# Fitting a nanobody to a Rotaria protein-disulfide reductase

The site on this protein-disulfide reductase, from an unclassified Rotaria, poses a problem of mixed chemistry. Cysteines and aromatic rings lie beside loops that carry acidic side chains and exposed backbone. A binder has to cover the nonpolar surface without stranding polar groups away from water. All structures and outcomes here are model predictions, untested by experiment.

The target, possibly one domain of a larger protein: MIFSELLGETLLQNNDSGNESNEISTNQLNGKTVALYFSAHWCPPCRNFTSKLAKIFKEIKNELKDKFDIVFISCDEDQASFDEYFKEMPWKALPFSGILDRSFIFK

The starting nanobody: QVQLQESGGGLVQAGGSLRLSCAASGSTSRIRDMGWYRQAPGKEREFVAGISKGGDTNYADSVKGRFTISRDNDTVYLQMNSLKPEDTAVYYCAALALLSDYIPGLELYWGQGTQVTVSS

Structure prediction before any mutation:
Amino acid sequence: MIFSELLGETLLQNNDSGNESNEISTNQLNGKTVALYFSAHWCPPCRNFTSKLAKIFKEIKNELKDKFDIVFISCDEDQASFDEYFKEMPWKALPFSGILDRSFIFK
Amino acid sequence: QVQLQESGGGLVQAGGSLRLSCAASGSTSRIRDMGWYRQAPGKEREFVAGISKGGDTNYADSVKGRFTISRDNDTVYLQMNSLKPEDTAVYYCAALALLSDYIPGLELYWGQGTQVTVSS
């Protein structure tokens, strides 16, 4: 299965400082084990978990980065909430406005 | 649960217009995104257009500039202009909804479809 068929052609990735995001090709996931992370800013336990997951992800990234990644799938209601929450994440995300177009995720 | 009912399909000459409607009922407060897919004979179902609760829109390249999606609460519309024979398909309403108010998760609902036929 090619990740672009499941997740679309484009993902978002934060820059090194986490204050801006950029589009990247979904092909960057090829060869990796990928976890899909459904989460939302309106969910306080989720925000707490995200903080902890981010710390763990950064600690293992140099040794396992070639083999593992996480893709955030937002359950927020609007773009602004997505943007605010994604700043906390060191992994990749689906674009907020394109989630419906990737219906294979929900089969 | 969410139920979706499409209307507005039919037969139209190339270059013409149609407006599709889809009304959602049931647990509609959890609907985040609504939109349209289509499936032509012998082809896979493909995305056409989507709109979020906040009004953000997304379109397939093949329909940009010709189709316009809009939304009034739990009813979504697709204005289809400059129709081509290639647009002939069954058009399916789709809704992406939160699984619960408390735990993040998404579920996709489909309508039964409405036939659009564009004659040359």

Residues are numbered sequentially along each chain, with no antibody numbering scheme. Mutations are always in the binder. Each candidate is built on the running best and compared with it, beginning with the starting nanobody.

## CDR3 and its neighbors around the target's cysteines

Leu98→Glu/Leu106→Ala scores far below the running best. In the starting design, binder Leu98 rests on the target's Trp42 and Cys75, and binder Leu106 on its Phe38, Cys75 and Phe106. The candidate has no reliable pose, so its contacts are unknown. Adding charge at one nonpolar contact while shortening another plausibly weakens both.

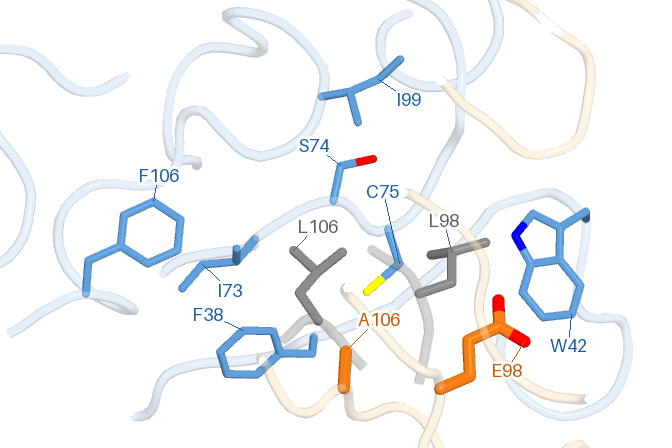
Leu98→Glu/Leu106→Ala near target Phe38, Trp42, Cys75 and Phe106, with old side chains gray, new ones orange and target residues blue. Here and below, any dashes link polar atoms that lie close in one sampled model; the text follows the consensus of the predictions, so the two can differ.

Arg32→Lys/Leu96→Phe also lands far below, with no dependable placement. Binder Arg32, in CDR1, hydrogen-bonds to the backbone of target Ser74 and Asp76, while binder Leu96 lies against target Ile99 and Phe106. Lysine keeps the charge but lacks arginine's broad hydrogen-bonding head, and phenylalanine needs more room than leucine. Either could be responsible.

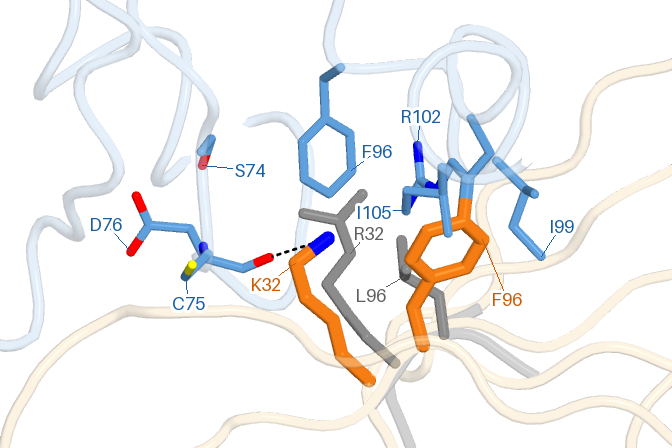
Arg32→Lys/Leu96→Phe beside target Ser74, Asp76, Phe96 and Ile99.

With Gly54→Asn/Pro104→Arg, the score falls far below the running best and the pose becomes uncertain. Binder Gly54 only grazes target Glu77, but binder Pro104 nestles among target Ser39, Trp42, Cys43, Cys46 and Cys75. A long, charged arginine in place of that compact ring is the likelier problem.

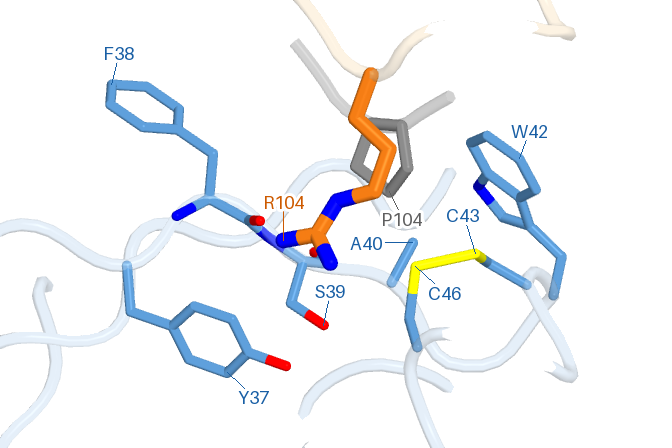
Pro104→Arg, laid onto the earlier design's pose, among target Ser39, Trp42, Cys43 and Cys46.

Leu96→Tyr/Leu106→Phe scores far below as well. Both binder leucines meet the target's Phe106, so aromatic replacements might seem natural partners. Yet no convincing complex emerges, which suggests that at least one rigid ring fits poorly where leucine sits.

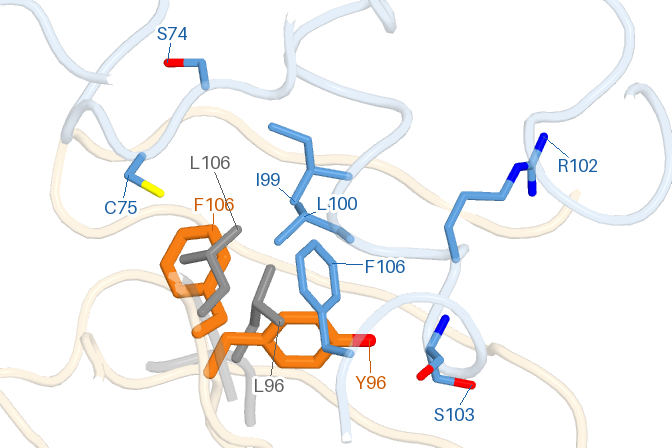
Leu96→Tyr/Leu106→Phe near target Cys75, Ile99 and Phe106.

## The target's loop from Ser97 to Asp101

Gly35→Ser/Asn58→Gly comes in below the running best, without a trustworthy pose. Binder Gly35 just reaches target Leu100, and binder Asn58 brushes target Ser97, Gly98 and Asp101. Such light contacts do not explain the loss, though adding or removing a glycine may alter the nanobody's own shape.

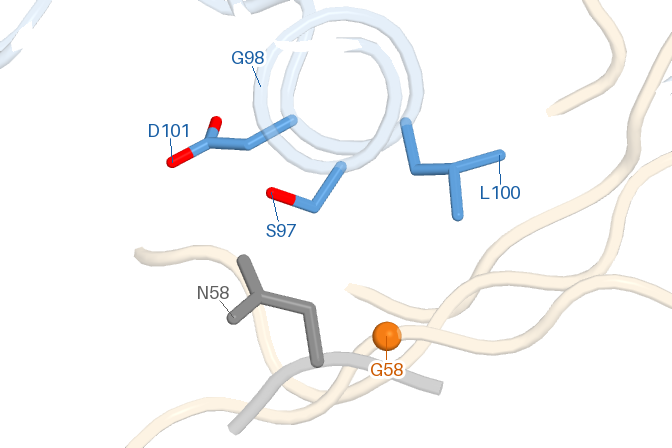
Asn58→Gly beside target Ser97, Gly98, Leu100 and Asp101.

## The surface around the target's Trp42

Leu98→Trp/Tyr102→Glu scores far below, and its placement is unresolved. Binder Leu98 sits against target Trp42 and Cys75, while binder Tyr102 skims target Trp42 and Cys43. Tryptophan may be too bulky for the first position, or glutamate may be unwelcome near this nonpolar surface.

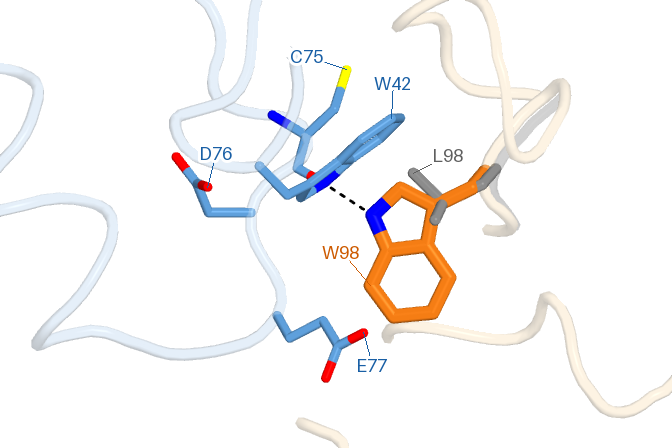
Leu98→Trp near target Trp42, Cys75, Asp76 and Glu77.

Leu98→Tyr/Pro104→Val likewise ends far below, with no credible pose. Valine is small and nonpolar, but it cannot restrain the backbone as proline does beside the target's cysteines. Tyrosine also enlarges the side chain facing target Trp42, so the cause remains shared or uncertain.

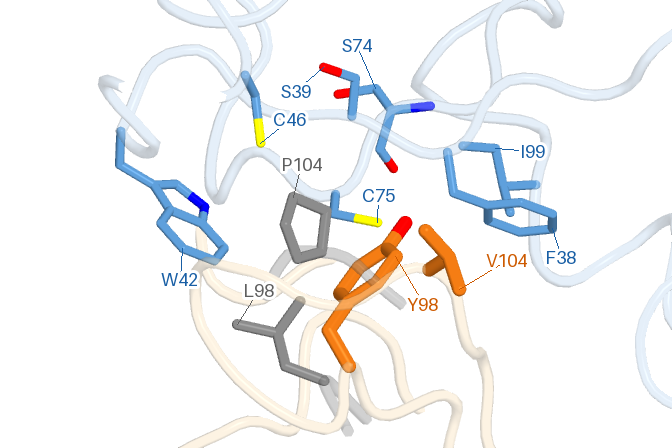
Leu98→Tyr/Pro104→Val, laid onto the earlier design's pose, near target Phe38, Trp42, Cys46 and Cys75.

## CDR1 and the target's backbone at Ser74 and Asp76

Arg32→Leu/Ile103→Gly scores about level with the running best and is not carried forward. Binder Leu32 gives up arginine's backbone hydrogen bonds and its packing on target Asp76, Glu77 and Phe96, settling against target Cys75. Binder position 103 stays in faint contact with target Trp42, while binder Pro104 gains target Phe38 and loses Trp42 and Cys43. Nonpolar packing may make up for the lost bonds, so arginine appears replaceable in this combination.

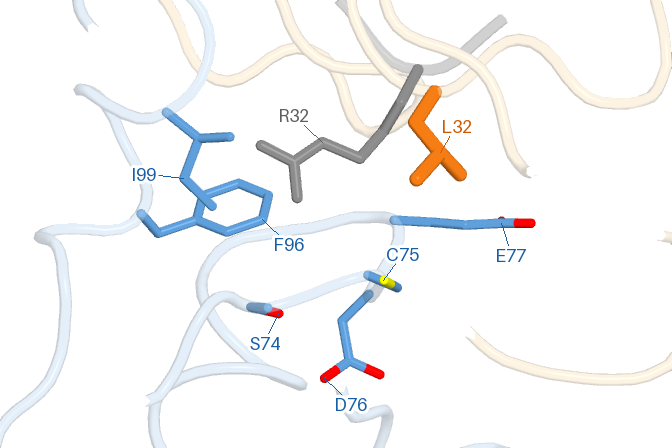
Arg32→Leu near target Ser74, Cys75, Asp76 and Phe96.

Arg32→Glu/Gly50→Pro drops far below and cannot be placed reliably. Glutamate would put negative charge where arginine meets the target's acidic Asp76 and Glu77. Proline at binder position 50, where glycine lightly touches target Leu100, could also distort the strand.

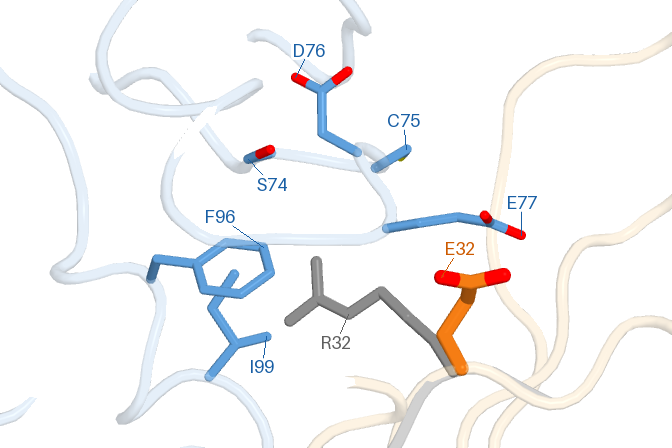
Arg32→Glu, laid onto the earlier design's pose, beside target Ser74, Asp76 and Glu77.

For Arg32→Trp/Leu108→Phe, the score is again far below, with the pose in doubt. Binder Leu108 normally leans on target Ser103 and Phe106. A ring there could crowd the helix, while tryptophan may be too wide for a position that accepts arginine or leucine.

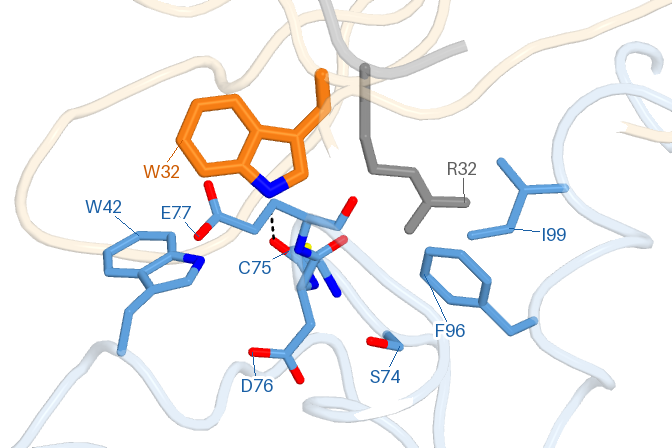
Arg32→Trp among target Trp42, Ser74, Asp76 and Phe96.

## The CDR3 turn beside the target's Cys75

Tyr102→Asp/Gly105→Val scores far below the running best and yields no settled complex. Binder Tyr102 makes only glancing contact with target Trp42 and Cys43, as does binder Gly105 with target Cys75. Lost packing explains little here. Losing the aromatic ring, or adding a side chain branched close to the backbone, may disturb the loop.

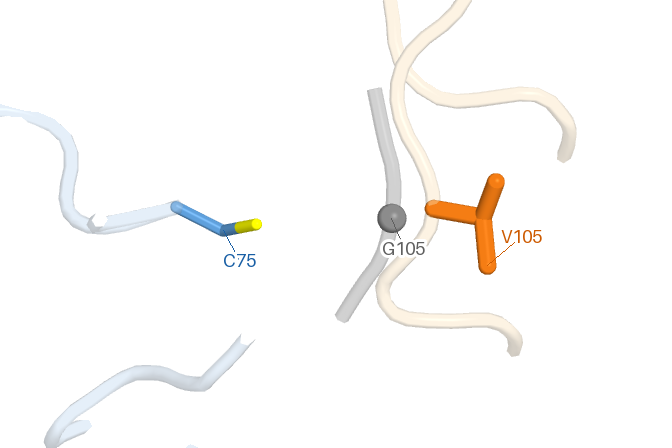
Gly105→Val, laid onto the earlier design's pose, next to target Cys75.

Pro104→Leu/Leu106→Ile falls far below too, leaving no reliable contacts to inspect. The original binder residues cover the target's cysteines and Phe38, and both replacements remain hydrophobic. The result suggests that shape or backbone geometry matters here in addition to nonpolar character.

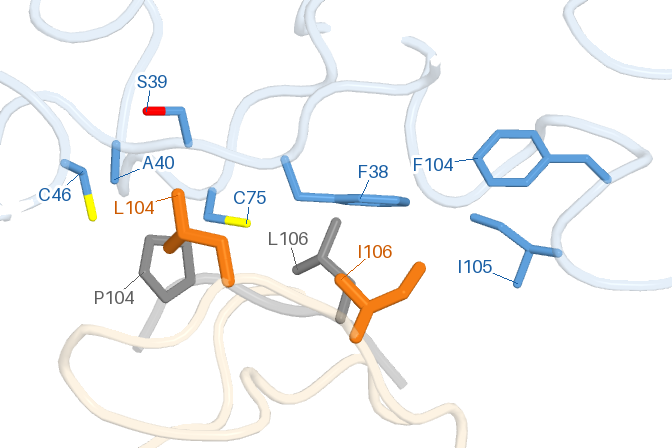
Pro104→Leu/Leu106→Ile near target Phe38, Ser39, Cys46 and Cys75.

## CDR2 facing the target's Leu100 and Glu77

Gly50→Thr/Asp101→Glu roughly ties the running best, which stays in place. Binder Thr50 packs against target Leu100, which glycine hardly reached, and binder position 101 still only brushes target Trp42. Binder Trp110 gains contact with target Phe106. Meanwhile, binder Phe47 loses target Leu100, binder Arg32 loses its packing on target Glu77, and binder Tyr37 loses its hydrogen bond to target Ser103. Gains and losses seem to cancel.

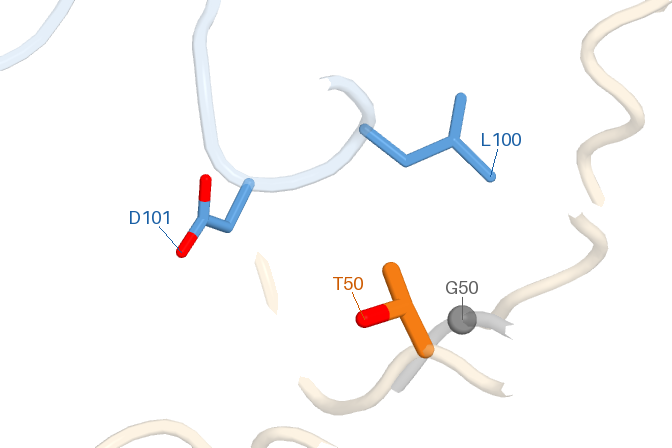
Gly50→Thr beside target Leu100 and Asp101.

Lys53→Asn/Ala94→Gln scores below the running best, with an uncertain pose. Neutral asparagine cannot keep binder Lys53's salt bridge to target Glu77. Glutamine also brings polar bulk to binder position 94, at the edge of target Leu100. Either change could account for the decline.

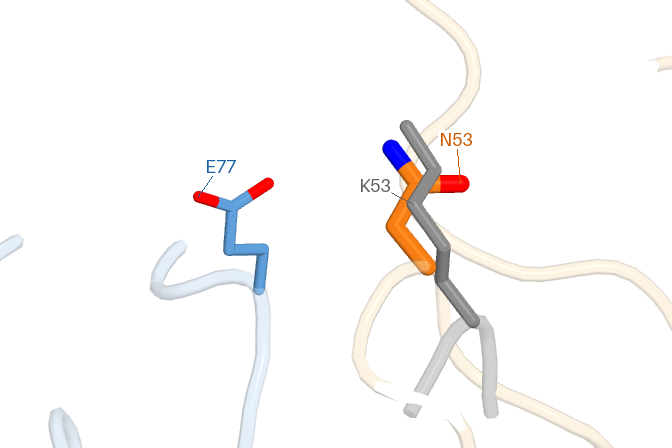
Lys53→Asn facing target Glu77.

## The CDR3 tip and its flanks

Pro104→Thr/Gly105→Val sits far below, without a dependable pose. It replaces the binder's proline-glycine pair, over the target's cysteines, with two residues branched near the backbone. Proline and glycine often shape tight turns, so the loop may no longer present the same surface.

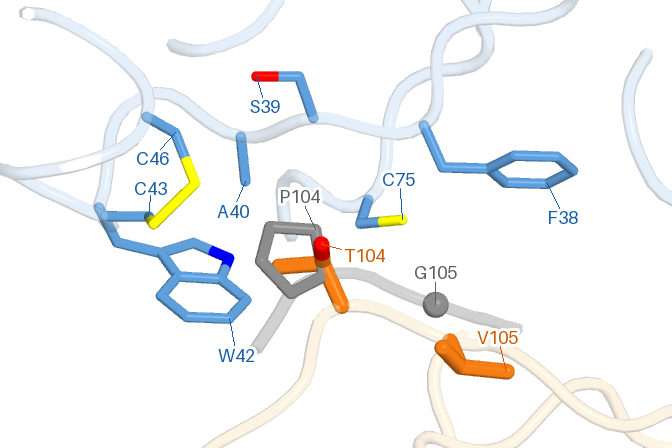
Pro104→Thr/Gly105→Val, laid onto the earlier design's pose, near target Trp42, Cys43, Cys46 and Cys75.

Ile103→Arg/Gly105→Arg scores above the running best and takes its place. Binder Arg103 has no persistent target contact, where isoleucine grazed target Trp42, and binder Arg105 touches target Cys75 as lightly as glycine did. Binder Leu98 trades target Trp42 for Glu77, binder Ser100 picks up target Trp42, and binder Tyr37 loses its bond to the backbone of target Asp101.

Neither arginine forms a salt bridge with the target, so the gain may come indirectly, through loop shape. Position 105 evidently need not be glycine, and any trouble with valine could reflect its branching.

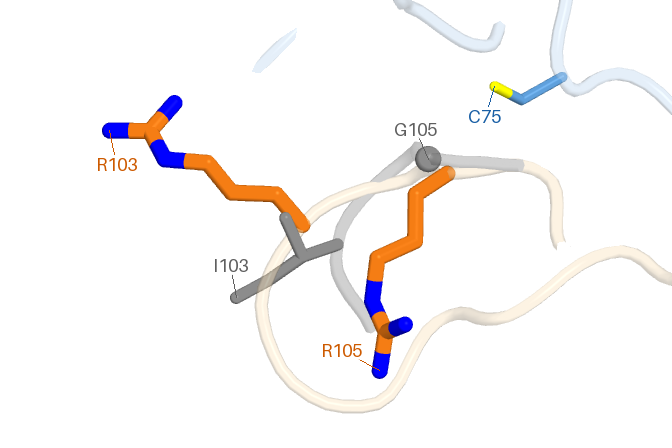
Ile103→Arg/Gly105→Arg with target Cys75.

Gly35→Val/Leu106→Thr scores far below this new running best and loses a reliable pose. Threonine shortens the binder side chain lying on target Cys75 and makes it more polar. Valine adds bulk where binder Gly35 just meets target Leu100. Both positions have appeared in earlier losses, always paired with another mutation.

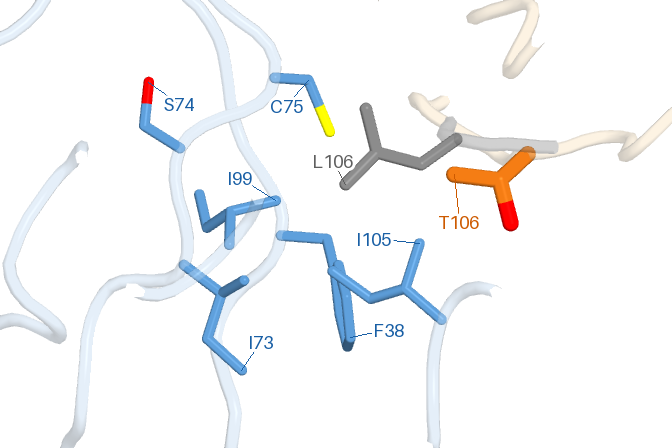
Leu106→Thr near target Phe38, Cys75 and Ile99.

Leu99→Asp/Arg105→Ser scores above the running best and is kept. Binder position 99 has no lasting target contact before or after, and binder Ser105 retains the faint touch on target Cys75. Binder Ser100 and Pro104 both lose their packing on target Trp42. These contacts do not explain the improvement. Aspartate may suit a water-facing position better than leucine, and serine may ease the turn, but their effects cannot be separated.

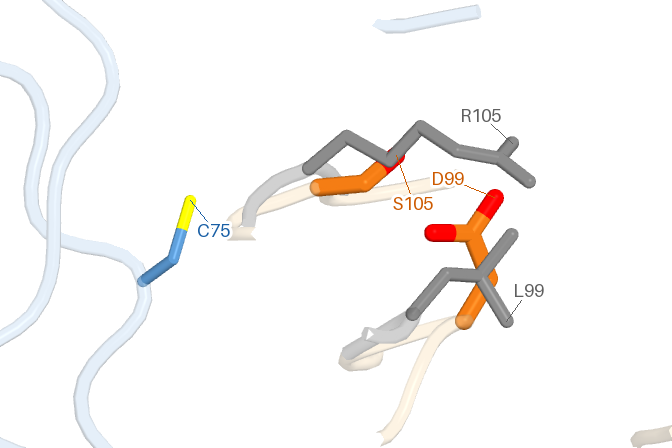
Leu99→Asp/Arg105→Ser with target Cys75.

## The whole interface

The best design overall carries Leu99→Asp/Ile103→Arg/Gly105→Ser. It scores far above the starting nanobody, and its interface is predicted with confidence.

Its sequence: QVQLQESGGGLVQAGGSLRLSCAASGSTSRIRDMGWYRQAPGKEREFVAGISKGGDTNYADSVKGRFTISRDNDTVYLQMNSLKPEDTAVYYCAALALDSDYRPSLELYWGQGTQVTVSS

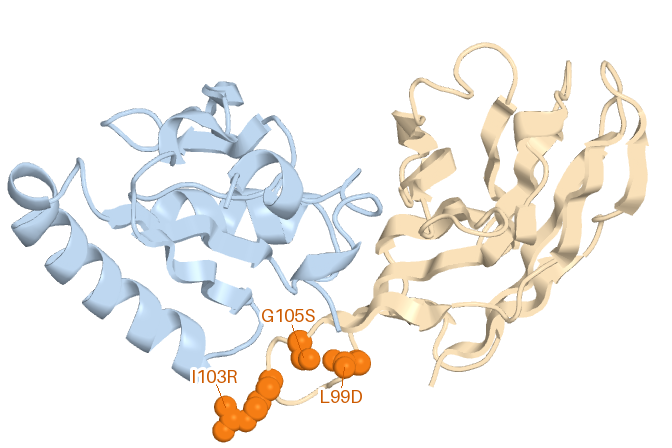
The final complex, with the target pale blue, the binder pale orange and side chains that differ from the start as orange spheres.

The predictions favor a compact, nonpolar CDR3 surface. Binder Pro104 fits among target Phe38, Ser39, Cys43, Cys46 and Cys75. Binder leucines surround it: Leu96 on target Ile99 and Phe106, Leu98 on target Cys75 and Glu77, Leu106 on target Cys75 and Phe106, and Leu108 on target Ser103. Every candidate that changes one of these residues scores far below its running best, although none tests a mutation alone.

Polar groups complete the modelled interface. Binder Arg30 forms a salt bridge with target Glu77, and binder Arg32 bonds to the backbone of target Ser74, Asp76 and Phe96, though leucine is tolerated there in one pairing. Binder Asp33 bonds to the target backbone from Gly98 to Leu100, and binder Tyr37 to target Ser103 and the Leu100 backbone. Binder Phe47 and Ala94 pack against that same target leucine.

For this target, the predictions favor keeping the proline and leucines, offering positive charge near its Glu77, and supplying hydrogen-bond partners for its exposed loops. They argue against aromatic bulk, charge or altered branching at the close-packed CDR3 positions. The room for improvement lies at binder positions 99, 103 and 105, which make little or no contact with the target and are polar in the best design.